Nanobody design against a RelE/ParE family toxin

The target is a type II toxin-antitoxin system RelE/ParE family toxin from a Candidatus Bathyarchaeota archaeon. The site spans a strand and neighbouring helices, with both hydrophobic and charged side chains. All structures and binding effects described here are computed, not measured.

Target sequence: MGKAKYSLAVTKRFKKSFEKLPKDVQERVYEKLILLLENPHLGIRLRGELSGLYRLRVGDYRVIYAIDKEKRLIVLLDVGHRRRIY

Starting binder, a 125-residue nanobody: QVQLQESGGGLVQPGGSLRLSCAASGFTISDYSMGWFRQAPGKEREFVAASLFLGGLKNYADSVKGRFTISTDNAKNTVYLQMNSLNSGDTAVYYCAALTGNRLRVTSPEQYDYWGQGTQVTVSS

The predicted pose of the binder on its target:
């Protein structure tokens, strides 16, 4: 059982990108974010220029986020189609 | 400080309609998930509808789906609940509530930070 609760920090970029998603994708992302708060390492750790960040898969879409363990925050950075987010 | 003020309740016949309003002050509603809850005498407060802070996604209790519509007017900092096809089971005090955007469980009343005083809706036979 996860003992430490995480909260979200939602960037302006994430909010804007999220609003552009199809509604059914928005709902699926929201459901995955609930799980992410329970398990911040649900996504995979990124390498290279994005080292230290994480990527959460939602079908053909990806959420890019960071974990701030000291503040117990998941910082949502961006979301988009896997072929266009990078 | 933070205040939520509901209005628009009243007495209505079965099959009728009402629109509830919730004026917010002290915060910007677009930064919050906004919810409507209701409580009938002798019952626990139950979830009715929410507008999620991300994307304005809507979530409805099964008992009201298709009959009720939550909406927002950001310019007026106001949340609405349009209630159609009302029946006696809808009689309750309706509460507006606000949930900080860093929490996602909009159906759980214990997660909400701010509450209005409530407005009575009575559906008479």
């Amino acid at each position: 059982m996860g003992k430490a609760k995480y909260s979200l920090a939602v960037t302006k970029r994430f909010k804007k990108s999220f609003e552009k998603l199809p509604k059914d994708v928005q709902e699926r992302v929201y459901e995955k974010l609930i799980l992410l708060l329970e398990n911040p390492h649900l996504g995979i750790r990124l390498r290279g220029e994005l080292s230290g960040l994480y990527r959460l898969r939602v079908g053909d879409y990806r959420v890019i986020y960071a974990i701030d363990k000291e503040k117990r925050l998941i910082v949502l950075l961006d979301v988009g189609h896997r072929r266009r987010i990078y | 400080q933070v205040q939520l003020q509901e209005s628009g309740g009243g007495l209505v016949q079965p099959g009728g309609s009402l629109r509830l309003s919730c004026a917010a002050s002290g915060f910007t509603i677009s930064d919050y998930s906004m919810g409507w809850f209701r409580q009938a005498p002798g019952k626990e407060r139950e979830f009715v509808a929410a507008s999620l802070f991300l994307g304005g996604l809507k979530n409805y209790a099964d008992s009201v789906k298709g009959r009720f519509t939550i909406s927002t007017d950001n310019a007026k900092n106001t949340v609405y609940l349009q209630m159609n096809s009302l029946n006696s089971g809808d009689t309750a005090v309706y509460y507006c509530a606000a949930l900080t955007g860093n929490r996602l469980r909009v159906t759980s009343p214990e997660q909400y930070d701010y509450w209005g005083q409530g407005t009575q809706v009575t559906v008479s036979s």

Residues are numbered sequentially along each chain. The starting binder meets the target mainly through its CDR2 and CDR3 loops, while CDR1 reaches target K15. Each variant is made from the incumbent, the best design so far, which stays in place unless a variant improves on it.

1. F53L shrinks a CDR2 residue that rests on target V10. The variant is predicted to be affinity-lowering. It has no reliable modelled position on the target, so contacts cannot explain the loss.

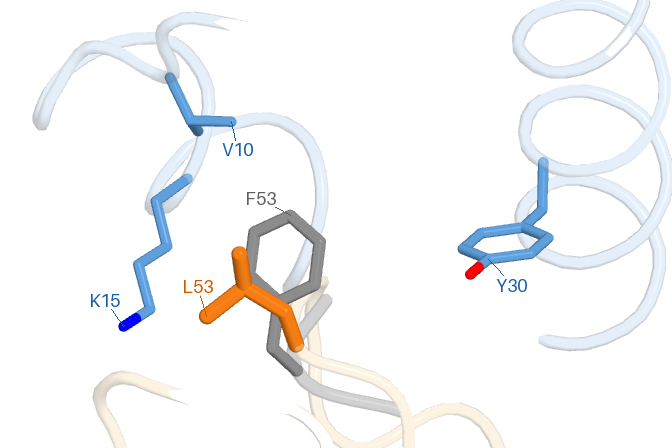
F53L with target V10, K15 and Y30; in close-ups the old side chain is gray, the new one orange and target residues blue. Here and below, any dashes link polar atoms that lie close in one sampled model; only those that persist from model to model count as bonds in the text.

2. G56E adds an acidic side chain at a CDR2 position with no steady target contact. The variant is expected to engage the target less strongly than the incumbent does. Its placement is uncertain, and the cause is unclear.

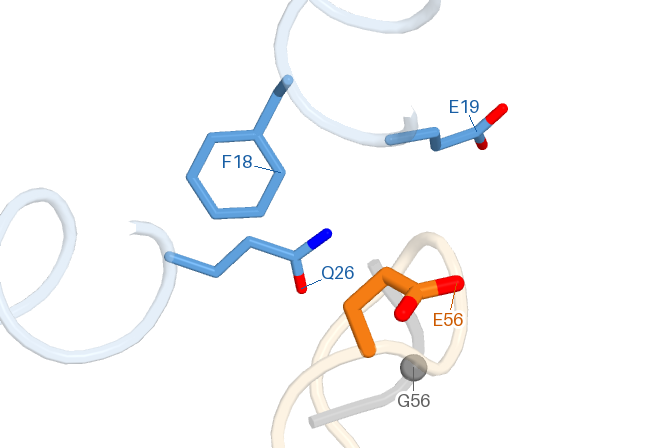
G56E laid onto the earlier pose, with target F18, E19 and Q26.

3. L54F enlarges the CDR2 leucine lying against target F14, F18 and Y30. The prediction suggests that L54F leaves affinity lower. No dependable complex emerges; a rigid ring may fit poorly among these aromatic residues.

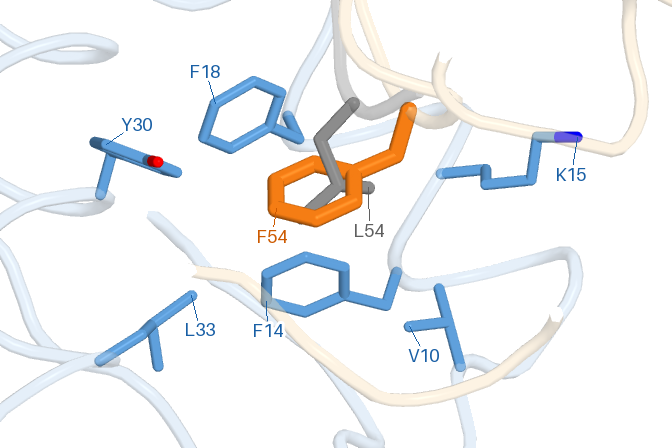
L54F with target V10, F14, K15, F18, Y30 and L33.

4. L54D+N102T+L104M changes that same leucine and two CDR3 residues: N102 touches target S7 and L8, and L104 touches target L8, Y30, L33, I34 and L37. Relative to the incumbent, the set makes a poorer predicted binder. The new contacts are unresolved. A charge among aromatic rings could be costly, but no single replacement can be blamed.

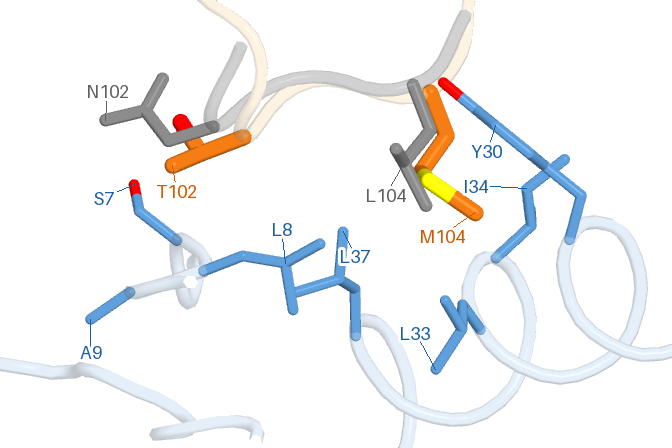
L104M and N102T laid onto the earlier pose, with target S7, L8, A9, Y30, L33, I34 and L37.

5. G55Y puts a large ring on a CDR2 glycine that only grazes target F18, E19 and Q26. The computation classes it as affinity-lowering. No clear binding arrangement is found, perhaps because the loop passes too close to the helix to admit a ring.

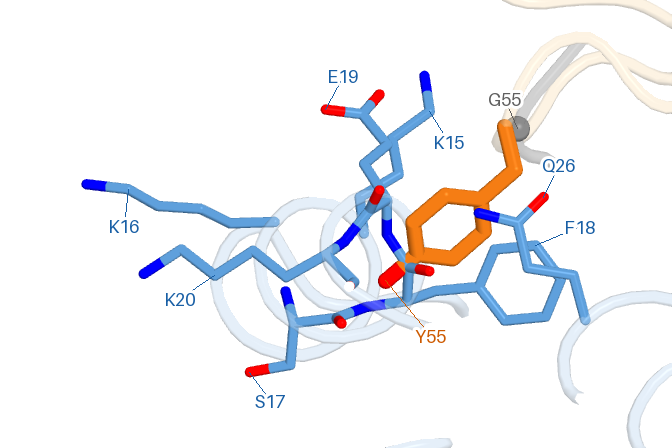
G55Y laid onto the earlier pose, with target residues including F18, E19 and Q26.

6. G55F places phenylalanine at the same lightly touching glycine. This variant is modelled as engaging the target less strongly than the incumbent does. Its position is also uncertain. The shared result points to bulk or lost backbone freedom more than to tyrosine's hydroxyl.

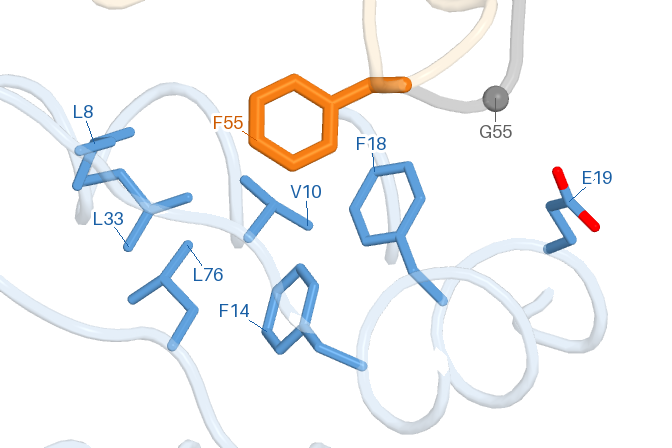
G55F with target residues including V10, F14, F18 and E19.

7. F53L+L54M+Q111N alters the CDR2 pair touching target V10, F14, F18 and Y30, plus a CDR3 glutamine with no stable contact. It would seem that the combination leaves predicted affinity lower. The complex is poorly defined, and the three effects cannot be separated.

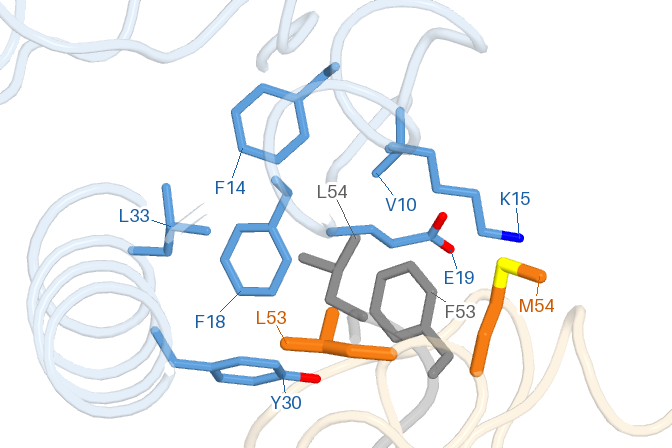
F53L and L54M laid onto the earlier pose, with target residues including V10, F14, F18 and Y30.

8. S33N lengthens a polar CDR1 residue that just brushes target Y30. Relative to the incumbent, it makes a better predicted binder and is carried forward. Binder N33 holds no steady target contact, and the salt bridge from binder D31 to target K15 disappears. The contacts do not explain the gain.

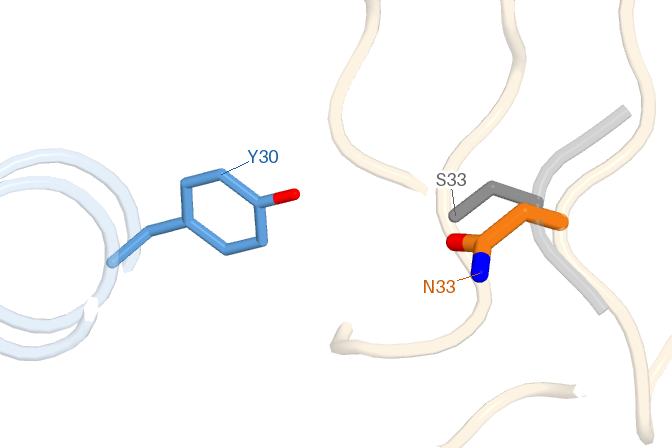
S33N with target Y30.

9. L104P replaces the CDR3 leucine that sits against target L8, Y30, L33, I34 and L37 and hydrogen-bonds to Y30 through its backbone. The variant is predicted to be strongly affinity-lowering. It cannot be placed reliably. Proline has less reach and no backbone NH, so both packing and hydrogen bonding may suffer.

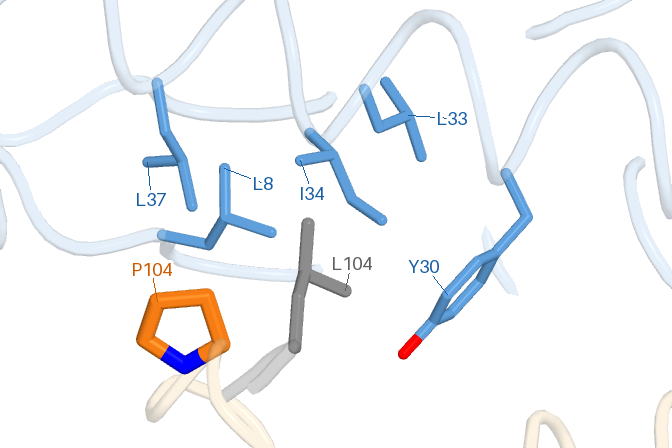
L104P laid onto the earlier pose, with target L8, Y30, L33, I34 and L37.

10. F53W enlarges the ring now touching target V10 and K15. The variant is expected to engage the target less strongly than the incumbent does. Tryptophan keeps both contacts, but binder L54 loses target Y30, suggesting that the extra bulk disturbs nearby packing.

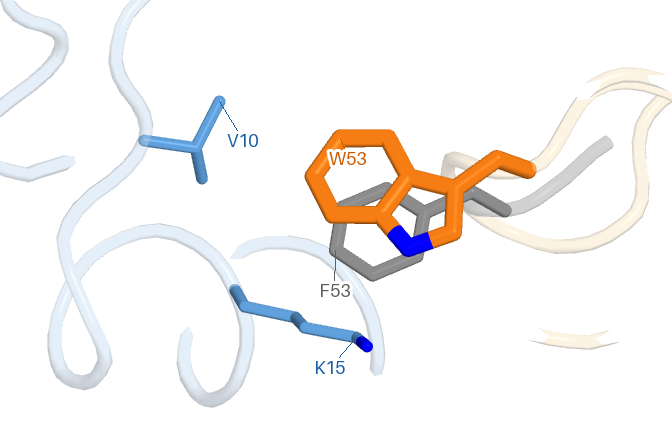
F53W with target V10 and K15.

11. L54I moves the branch point of the side chain lying on target F18 and Y30. The prediction suggests that this leaves affinity far lower. No trustworthy arrangement results. Since the two residues match in size and are both hydrophobic, shape or backbone preference probably matters here.

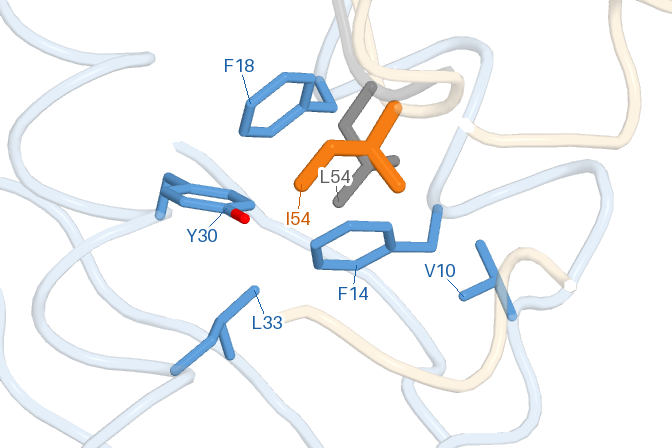
L54I with target V10, F14, F18, Y30 and L33.

12. R105S removes the CDR3 arginine that forms a salt bridge with target E38. Relative to the incumbent, it makes a better predicted binder and is kept alongside S33N. Serine has no lasting target contact, and binder L54 loses target Y30. These losses do not account for the gain, though the arginine may cost more to immobilize and desolvate than its salt bridge returns.

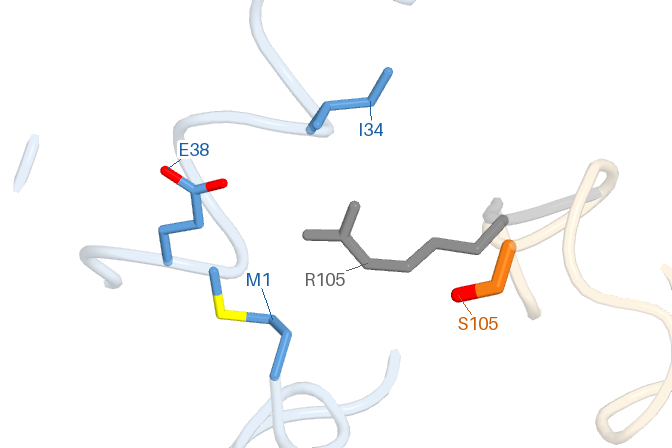
R105S with target M1, I34 and E38.

13. G56E returns on the new incumbent, where the glycine still lacks a steady target partner. The computation classes it as strongly affinity-lowering. The bound position is unresolved; with these neighbouring residues, the loop may depend on glycine's flexibility.

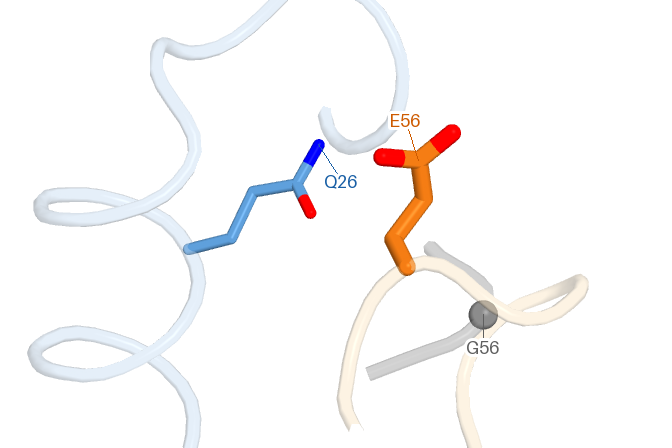
G56E laid onto the earlier pose, with target Q26.

14. L54Y substitutes tyrosine for the leucine now touching target F14 and F18. The variant is modelled as engaging the target far less strongly than the incumbent does. Its contacts cannot be assigned, but the result again suggests a space suited to leucine's shape.

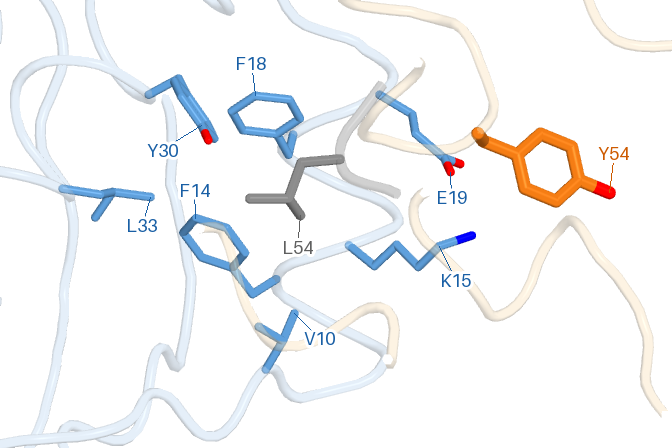
L54Y laid onto the earlier pose, with target residues including F14, K15, F18 and Y30.

15. F53W is tried again, with the phenylalanine still against target V10 and K15. It would seem that this leaves predicted affinity lower. Both contacts persist, but binder L104 loses target I34. As before, the larger ring adds no partner and may unsettle packing elsewhere.

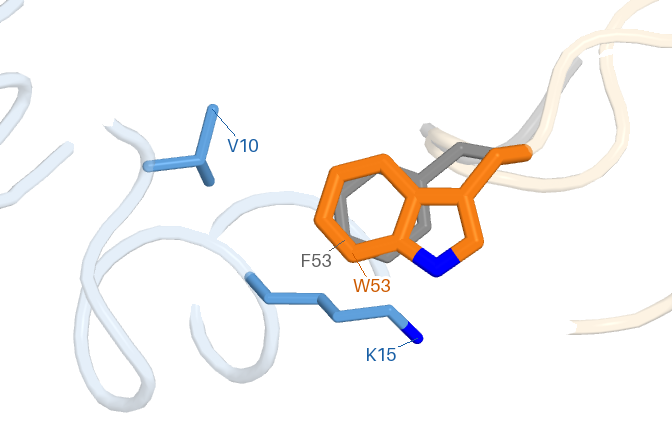
F53W beside target V10 and K15.

16. L104K puts lysine in place of the leucine on target L8, Y30, L33, I34 and L37. Relative to the incumbent, it makes a far poorer predicted binder. No well-defined complex forms in the model, plausibly because this hydrophobic patch cannot compensate for a buried charge.

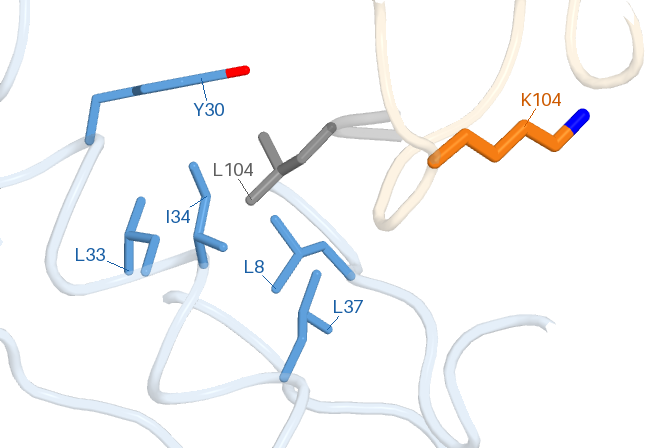
L104K laid onto the earlier pose, with target L8, Y30, L33, I34 and L37.

17. F53L+G56E+S105P changes the ring on target V10 and K15 and two residues without steady contacts. The variant is predicted to be strongly affinity-enhancing and becomes the incumbent. The binder shifts: L53 touches target K15, P105 rests on target S7 and L37, and E56 has no stable partner. Binder L54 gains target K15, the binder's G55 backbone hydrogen-bonds to target E19, and binder N59 to target Y30. Binder L57 leaves target Q26 and E27, and binder N102 loses a hydrogen bond to the target's L8 backbone. F53L and G56E each lose when tried alone, so the shifted pose may accommodate them differently. No one replacement can take the credit.

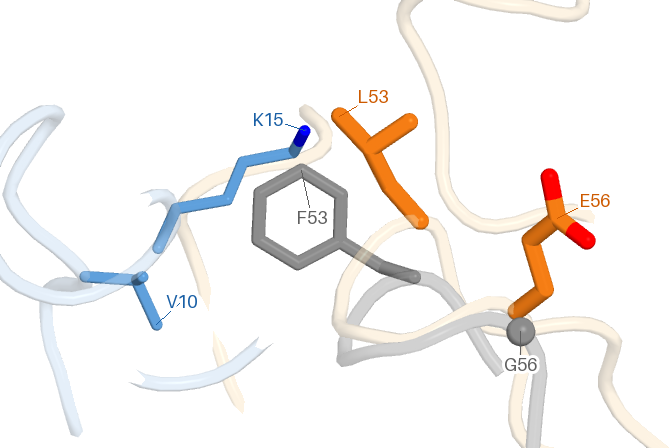
F53L and G56E with target V10 and K15.

18. R103Y replaces a CDR3 arginine lying against target A9. The variant is expected to engage the target less strongly than the incumbent does. Tyrosine keeps A9 and adds target L73, but binder L53 and L54 lose target K15, and binder G55 loses its bond to target E19. The added CDR3 contact seems to come at the expense of CDR2.

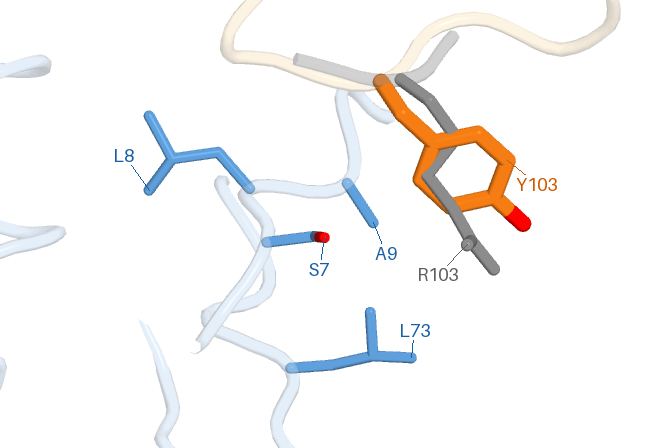
R103Y with target S7, L8, A9 and L73.

19. P105R restores the original arginine in place of the proline on target S7 and L37. The prediction suggests that this leaves affinity far lower. The variant has no reliable placement. Proline may help through packing and loop rigidity, although arginine also trails serine here, so part of the loss may be arginine's own cost.

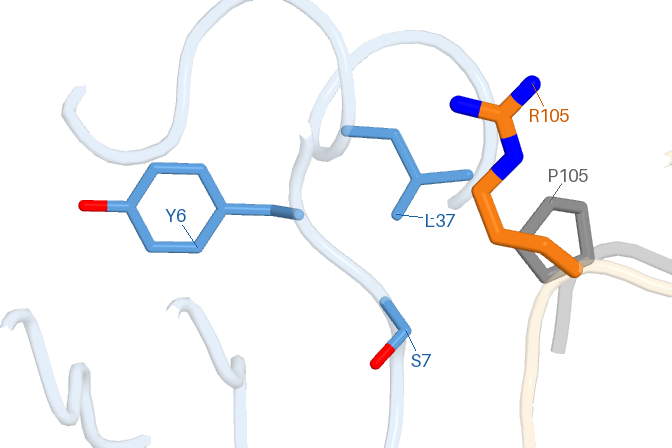
P105R laid onto the earlier pose, with target Y6, S7 and L37.

The best design is variant 17, which is S33N+F53L+G56E+R105P relative to the start. It is predicted to bind far better than the starting nanobody, and its interface is modelled with confidence.

Final sequence: QVQLQESGGGLVQPGGSLRLSCAASGFTISDYNMGWFRQAPGKEREFVAASLLLGELKNYADSVKGRFTISTDNAKNTVYLQMNSLNSGDTAVYYCAALTGNRLPVTSPEQYDYWGQGTQVTVSS

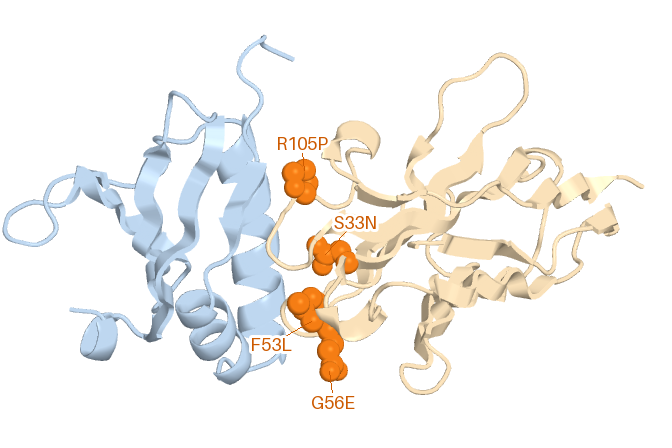
The final complex, with the target pale blue, the binder pale orange and side chains that differ from the start as orange spheres.

The predictions favor a binder that covers the target's helices with CDR2 and pairs with its strand through CDR3. In CDR2, leucines 52, 53, 54 and 57 together cover target F14, K15, F18 and Y30, and position 54 prefers leucine to isoleucine, phenylalanine or tyrosine. Binder G55 offers its backbone to target E19 and K23, while polar N59 bonds to target Y30.

In CDR3, N102 and L104 form backbone hydrogen bonds with target V10 and L8, respectively. The favored side chains are arginine at 103 against target A9, leucine at 104 against target L8, V10 and Y30, and proline at 105 against target S7 and L37. Asparagine is favored at binder position 33 for no evident reason.

On the binder, the predictions disfavor tryptophan at 53, aromatic rings at 54 and 55, tyrosine at 103, proline or lysine at 104, and arginine at 105 despite its initial salt bridge. Leucine at 53 and glutamate at 56 are favored only as part of the combination with proline at 105.